Q: A phenylalanine sits in a loop of the target, offering a binder its flat, nonpolar ring. The target is a helix-turn-helix DNA binding domain protein from Gclasvirinae, and the binder is a 63-residue minibinder.

Target: MSAAAVVERYQPRLLTTWATRVQLAGRTYELTGKLSDARAIRQAEELIGMEAGHAAFHAGRGNFPLTDPALAAIVQGAKVGEKLHALEAFNRTWTRANLAQPVPREDVAAPVVVDDAGLVYADTLF

Starting binder: MIRRIAERLARRRGLKIVVEREYPGGSYLYFLADPDADDPDDARAILALQRDGDRILVWLFEN

Here is the predicted structure of the unmutated complex.
């Protein structure tokens, strides 16, 4: 099953500016403007990745985007021609937070890998 | 290195790699298709690999 986006454009009653609502990976975002489906989905992916990267960092987790269920769902639905903006936003957000802290920490939690294929640890392969 | 692991894993599933995408942070997505597929758009699985020190974390997404 792949993640599906639902995109709705509308004009709020009290404003002259259009809004675009996106539902993706169990999240809902209200975006400013009358956005095409592609642009709305891209912005929603960036927000999802940013939120997940920030949350992972402040939970003490490493830079491991696919342990986040929303990012995993987005990858599940990915097509070859689609750039996964959520993964880039996760990395950017996590890394920015890590660089901003005054003293680096060593207590990055071990990743929790969750997918339908299971878990593989391969330190003996390299 | 990571590519060779991905090729081994794809072969064990009876698939071939048709596209590789590298993301910042050391993540790689490998789109997998049946061996007789000529079109990358026919990919039906995604193998994600990420280095974690001496370990390689692996996810497989299938349709």
């Amino acid at each position: 099953m792949s993640a599906a986006a639902v995109v709705e454009r509308y004009q709020p009653r009290l404003l002259t500016t259009w809004a675009t609502r996106v539902q993706l990976a169990g999240r809902t975002y209200e975006l400013t403007g009358k956005l095409s489906d592609a642009r709305a989905i891209r912005q929603a992916e960036e927000l999802i990745g940013m939120e997940a990267g920030h949350a992972a960092f402040h939970a003490g987790r490493g830079n491991f985007p696919l342990t986040d269920p929303a990012l995993a769902a987005i990858v599940q639905g990915a097509k070859v021609g689609e750039k996964l903006h959520a993964l880039e936003a996760f990395n950017r957000t996590w890394t920015r937070a890590n660089l901003a802290q005054p003293v680096p920490r060593e207590d990055v939690a071990a990743p929790v890998v969750v997918d339908d294929a299971g878990l593989v640890y391969a330190d003996t392969l390299f | 290195m990571i590519r060779r692991i991905a090729e081994r894993l794809a072969r064990r599933r009876g698939l071939k790699i048709v596209v590789e995408r590298e993301y910042p942070g050391g993540s790689y997505l490998y789109f997998l298709a049946d061996p007789d597929a000529d079109d990358p758009d026919d990919a039906r699985a995604i193998l994600a690999l990420q280095r974690d020190g001496d370990r390689i974390l692996v996810w497989l997404f299938e349709n």

How do they meet?

A: Every structure and outcome here is a computed prediction, unconfirmed by experiment. That phenylalanine, target F64, lies against binder Q50, D52 and L57. On the binder's fourth strand, W59 meets target L66, and F61 rests on target A72, V75 and Q76. Binder F31 covers the target loop from A78 to V80, while binder Y23 reaches target L84, L87 and E88. This is the initial working design.

Q: Would the binder substitutions I5A, R8F and R55I disrupt binding?

A: Yes, predicted binding is disrupted. Helix residues I5 and R8 have no steady target contact, while R55, on the fourth strand, lies against target Y121 and D123. The variant has no reliable pose, so the cause stays unclear.

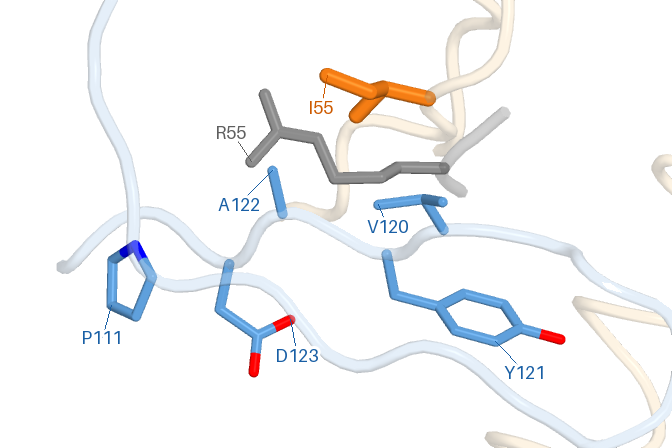
R55I is shown near target Y121 and D123, with the old side chain gray, the new one orange and target residues blue. Throughout, dashed lines are the polar contacts of just the one model drawn; the text follows the consensus of the predictions, so the two can differ.

Q: Does the design with Y23R and W59Y bind more tightly than the working design?

A: No, it is predicted to bind far less tightly. Y23, on the first strand, hydrogen-bonds to the backbone of target L84, and W59 covers target L66. Both aromatic contacts are altered at once, and no dependable placement emerges.

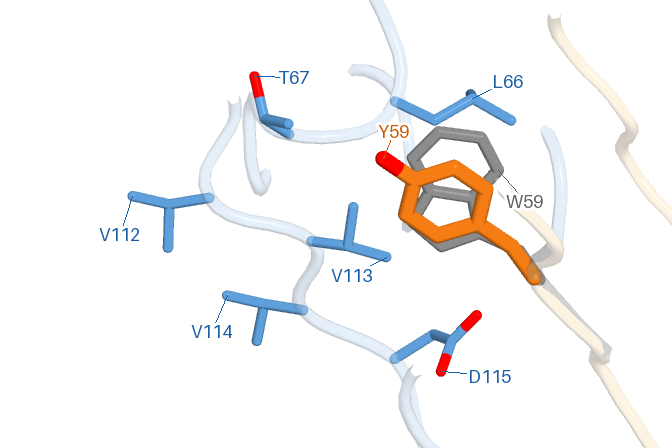
W59Y is laid onto the earlier pose, near target L66 and T67.

Q: What's F61A likely to do to binding?

A: Likely diminish it greatly. The ring lies across A72, V75 and Q76 of a target helix, and alanine leaves only a methyl group. The variant's pose is uncertain, but lost nonpolar packing is a reasonable inference.

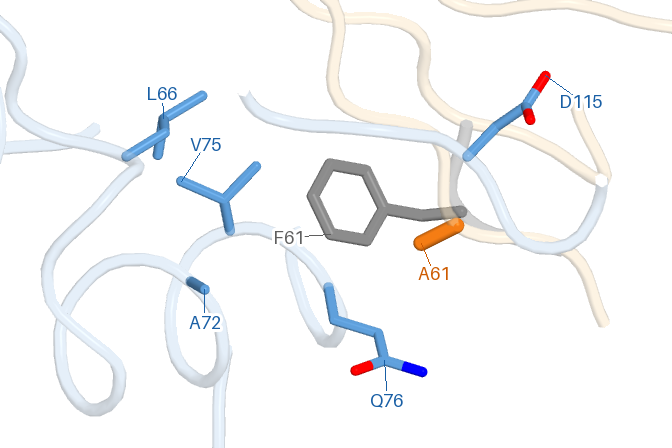
F61A is shown with target A72, V75 and Q76.

Q: Would I5L disrupt binding?

A: Yes, modelled binding is disrupted. Leucine is the same size as isoleucine but branches differently. I5 has no steady target contact at this stage, and the variant cannot be placed reliably, so contacts do not explain the loss.

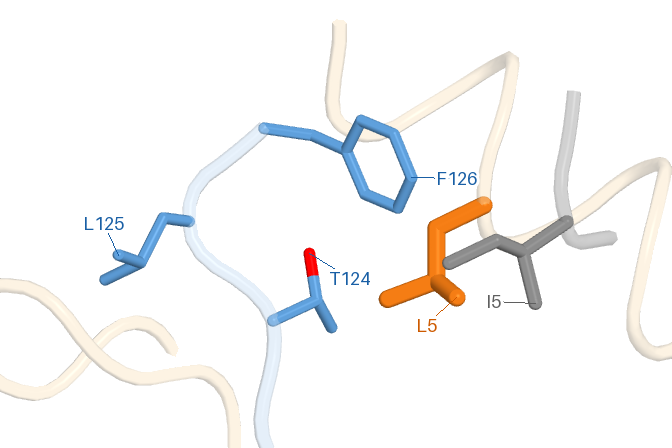
I5L is shown with target T124, L125 and F126.

Q: Does Y23R alone bind more tightly than the working design?

A: No, far less tightly in the prediction, with no trustworthy pose. It is therefore damaging even without W59Y. A charged side chain probably suits the nonpolar surface of target L84 and L87 poorly, despite the acidic E88 beside them.

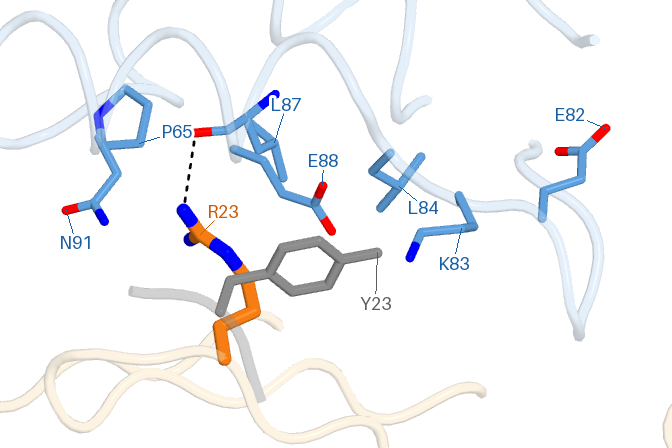
Y23R is shown with target L84, L87 and E88.

Q: What are Y23M, F31W and R55K together likely to do?

A: Likely enhance binding, and this becomes the working design. M23 gives up tyrosine's hydrogen bond but keeps nonpolar contact with target L87. On the second strand, the larger W31 covers target K79, V80 and G81, where phenylalanine covers A78 to V80. K55 retains target Y121 but leaves D123. Elsewhere, binder R21 gains a hydrogen bond to the target G81 backbone and contact with E82 and K83, while binder L29 loses target V75. A better fit along that loop may explain the gain, though no substitution is isolated.

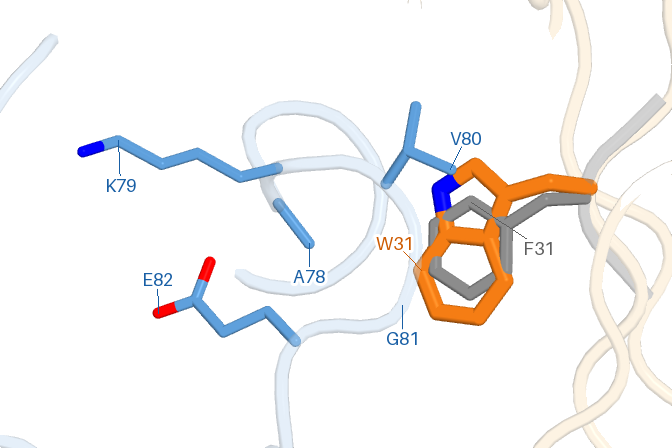
F31W is shown with target K79, V80 and G81.

Q: Would M1E, D54Y and W59I disrupt binding?

A: Yes, severely, and the prediction settles on no clear pose. Binder loop residues M1 and D54 have no steady target partner. Replacing the broad W59 ring over target L66 is a plausible cause, although the other substitutions may contribute.

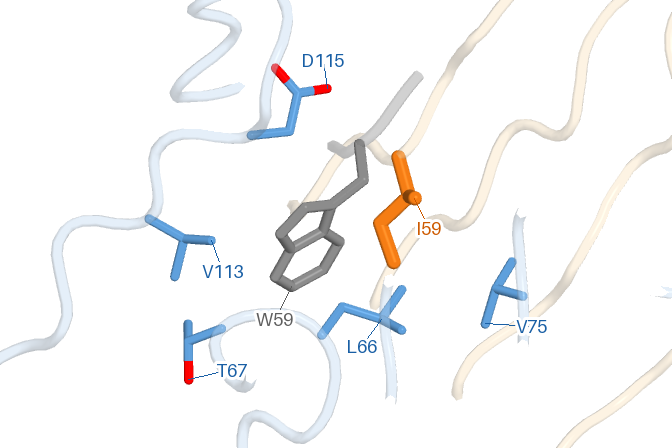
W59I is overlaid on the earlier pose, near target L66, T67 and V75.

Q: Does the design with G26D and K55R bind more tightly than the working design?

A: Yes, it is predicted to bind more tightly, and both substitutions are carried forward. Position 55 trades lysine's contact with target Y121 for a salt bridge between the restored arginine and target D107. That charge pairing may help. Loop position 26 has no steady contact before or after, but its contribution cannot be separated.

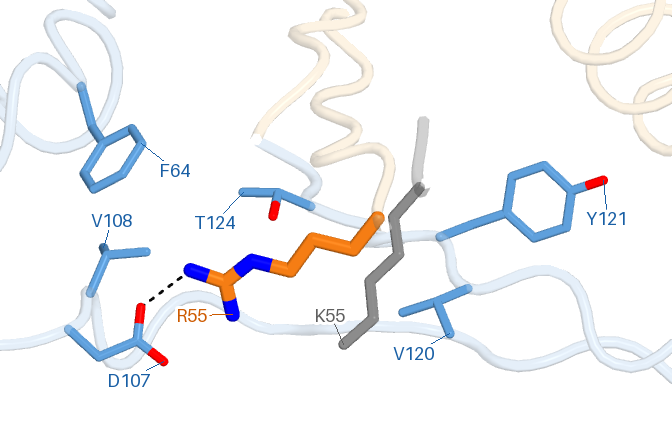
K55R is shown with target D107 and Y121.

Q: What's V58N likely to do to binding?

A: Likely diminish it greatly. In the working design, V58 on the fourth strand sits against target Y121 and A122. Asparagine is polar and less inclined to form a strand, either of which could explain why no convincing pose appears.

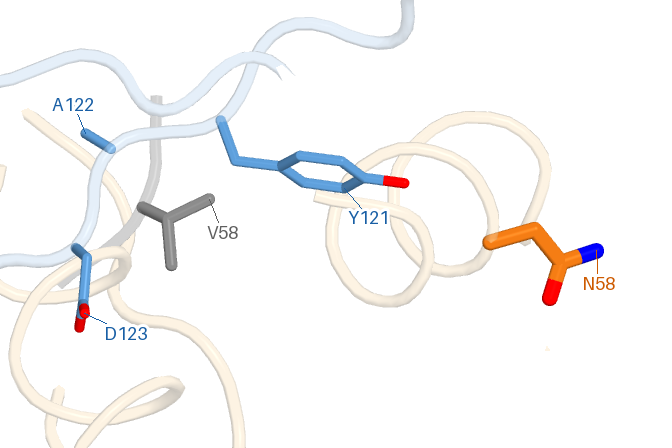
V58N is laid onto the earlier pose, beside target Y121, A122 and D123.

Q: Would M1S, W31L and L60F disrupt binding?

A: Yes, a large loss is predicted, with the pose unresolved. Leucine offers less surface than W31 to the target loop around V80. Binder L60 makes a backbone hydrogen bond with target F126, which a bulkier side chain might disturb indirectly. The effects cannot be separated.

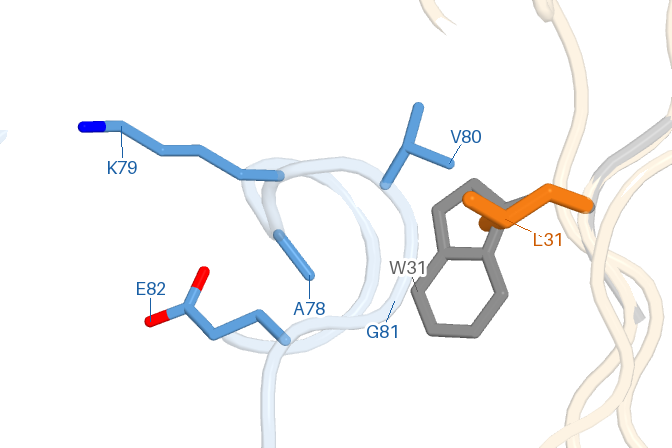
W31L is overlaid on the earlier pose, beside target K79, V80 and G81.

Q: Does the design with R13V, R21K and E62I bind more tightly than the working design?

A: No, less tightly, as modelled. In the binder's helix, V13 loses arginine's salt bridge to target D123. K21 keeps the hydrogen bond to target G81 but leaves E82 and K83. I62 only grazes target Q76, to which E62 makes a backbone hydrogen bond. Binder W59 and F61 also lose target F126, so several losses may add up.

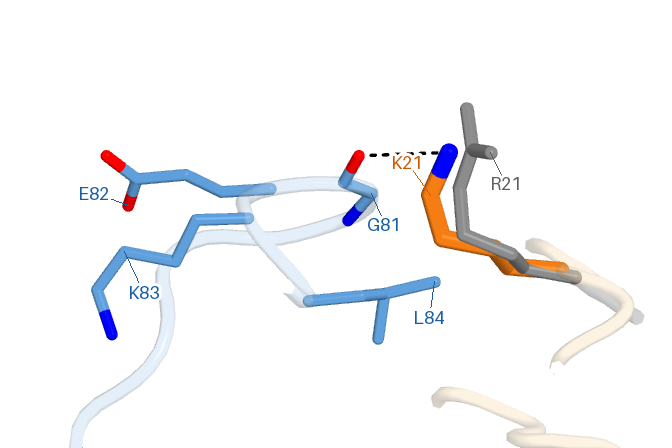
R21K is shown with target G81, E82 and K83.

Q: What are R21Q and W31R likely to do?

A: Likely diminish binding greatly. Q21 hydrogen-bonds to the target backbone at E82 instead of G81. R31 bonds to the target A78 backbone and keeps V80, but no longer covers K79 and G81. Binder L29 and W59 find new contacts, while F61 loses target V75 and E62 its bond to target Q76. The new contacts apparently cannot replace the old fit.

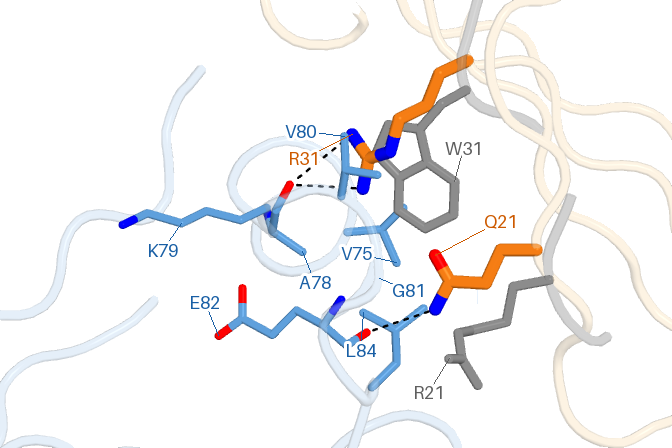
W31R and R21Q are shown with target A78, V80, G81 and E82.

Q: Would A48V disrupt binding?

A: No, predicted binding looks undisturbed. A48, on the third strand, only brushes target L66, and the larger valine rests against it. The added contact brings no clear benefit, so the working design keeps alanine.

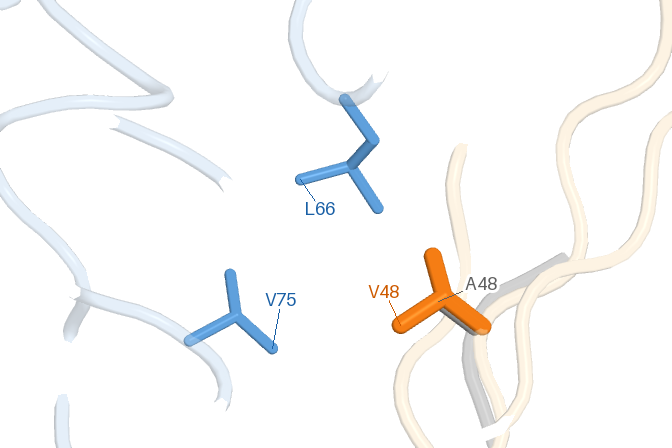
A48V is shown with target L66 and V75.

Q: Does the V58E variant bind more tightly than the working design?

A: No, far less tightly by prediction, and its placement is uncertain. Glutamate puts a charge where valine meets target Y121 and A122. Together with V58N, this suggests a need for a nonpolar, strand-forming residue.

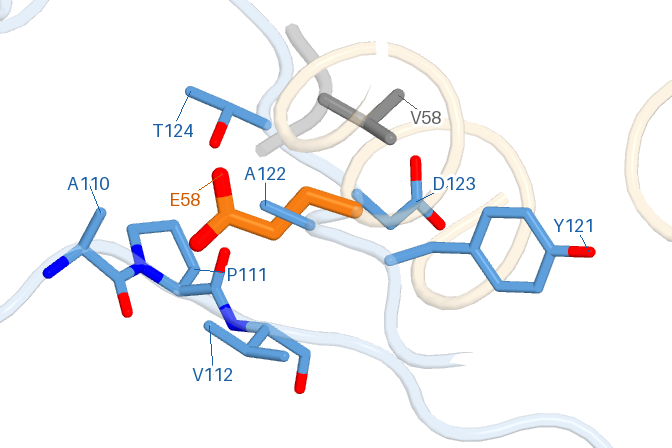
V58E is laid onto the earlier pose, near target Y121, A122 and D123.

Q: What are I17L and W31Y likely to do?

A: Likely diminish binding greatly, leaving no reliable pose. Tyrosine is aromatic but may not reproduce tryptophan's fit over target K79 to G81. I17, on the first strand, has no steady target contact, yet changing it could affect the binder's own packing.

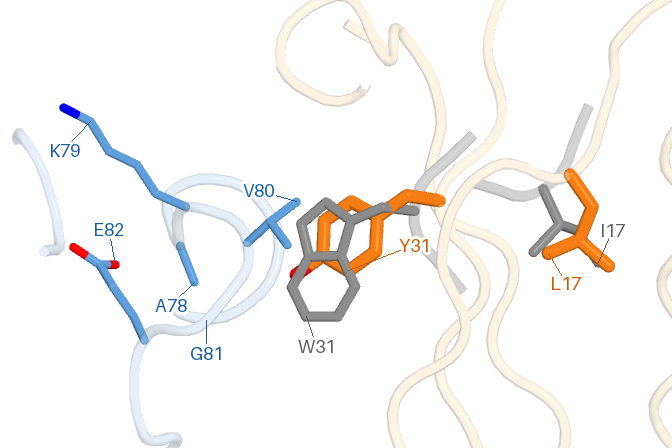
W31Y and I17L are shown with target K79, V80 and G81.

Q: Would D52P and I56L disrupt binding?

A: Yes, computed binding is badly disrupted. P52 still touches target F64 and removes a negative charge near target D107. However, the pose shifts: the backbone hydrogen bond of position 56 moves from target V120 to A122, and binder W59 and F61 lose target F126. Proline may distort the third strand, or leucine may alter how the fourth pairs with the target.

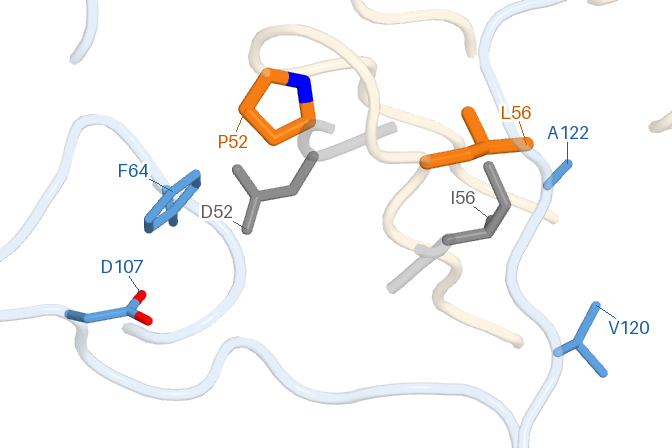
I56L and D52P are shown with target F64, D107, V120 and A122.

Q: Does the design with P24D, W31R and W59Y bind more tightly than the working design?

A: No, it is expected to bind far less tightly. Three contact patches change together: loop residue P24 against target E88 and N91, W31 against the target's V80 loop, and W59 against target L66, T124 and F126. Aspartate might also repel E88, but without a dependable pose that remains conjecture.

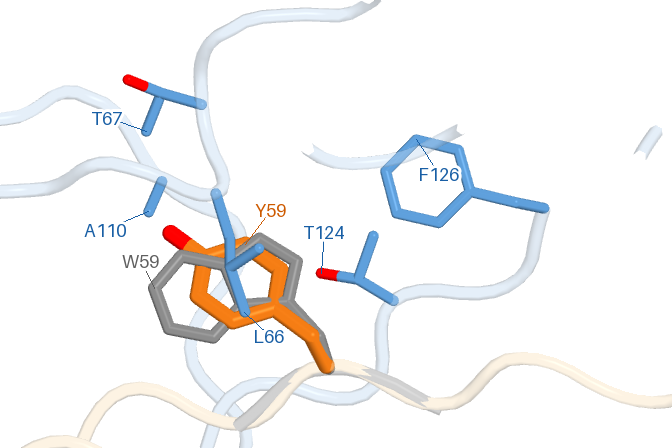
W59Y is overlaid on the earlier pose, near target L66, T124 and F126.

Q: What are M1T and W31V likely to do?

A: Likely diminish binding greatly, with no clear pose. M1 has no steady target contact, and valine is probably too small to span target K79 to G81. Every design replacing W31 so far fares much worse, though each carries other substitutions.

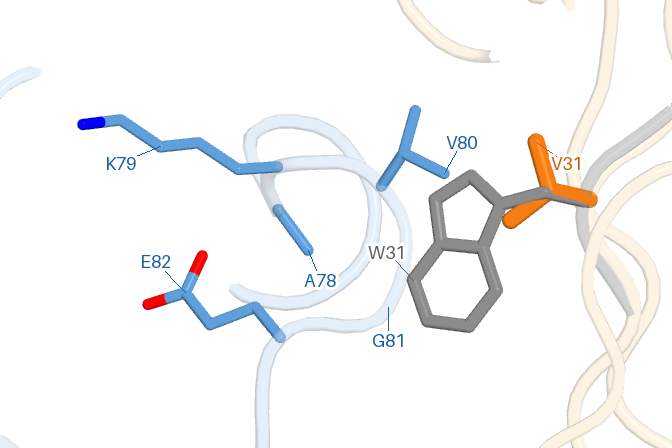
W31V is laid onto the earlier pose, beside target K79, V80 and G81.

Q: Would S27L disrupt binding?

A: No, it enhances predicted binding and is kept. S27, on the second strand, has no steady target contact, whereas leucine lightly touches target P65, L66 and L87. It may extend the nonpolar face or stabilize the strand, since such faint contacts do not fully explain the gain.

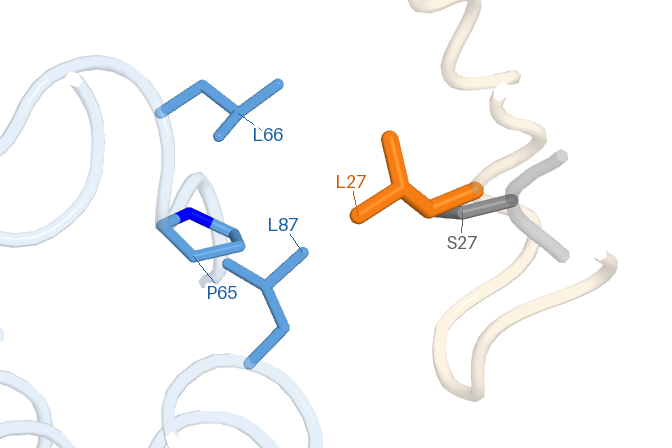
S27L is shown with target P65, L66 and L87.

Q: Which design comes out best overall?

A: The one carrying Y23M, G26D, S27L and F31W, with position 55 back to arginine. It is predicted to bind far better than the start.

Its sequence is: MIRRIAERLARRRGLKIVVEREMPGDLYLYWLADPDADDPDDARAILALQRDGDRILVWLFEN

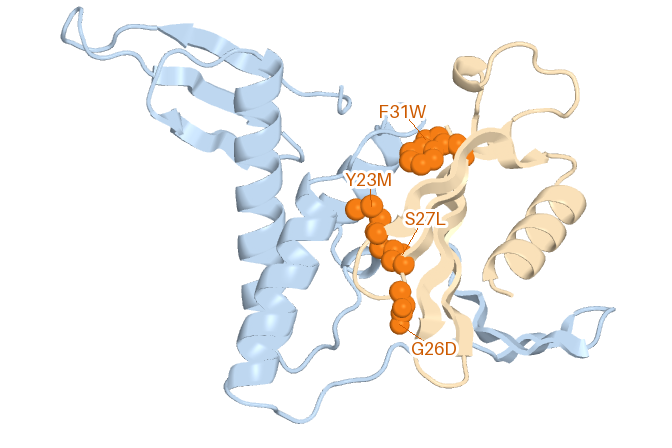
The whole final complex shows the target in pale blue and the binder in pale orange, with Y23M, G26D, S27L and F31W as orange spheres.

Q: What does this target want from a binder?

A: The predictions favor a sheet with a broad nonpolar face. Binder F61 covers target L66, A72, V75, Q76 and F126, with W59 alongside on L66 and F126, and binder L57 meets target F64 and V108. Binder V58 rests on target Y121 and pairs its backbone with A122. Single substitutions support a large ring at 61, a nonpolar residue at 58 and leucine at 27.

Combined substitutions suggest tryptophan at 31 and 59, methionine at 23 against target L84 and L87, and arginine at both 21, for the target G81 backbone, and 55, for target D107.

The predictions disfavor arginine at 23, polar or charged residues at 58, smaller side chains at 31, 59 or 61, and changes that shift the fourth strand's pairing with the target.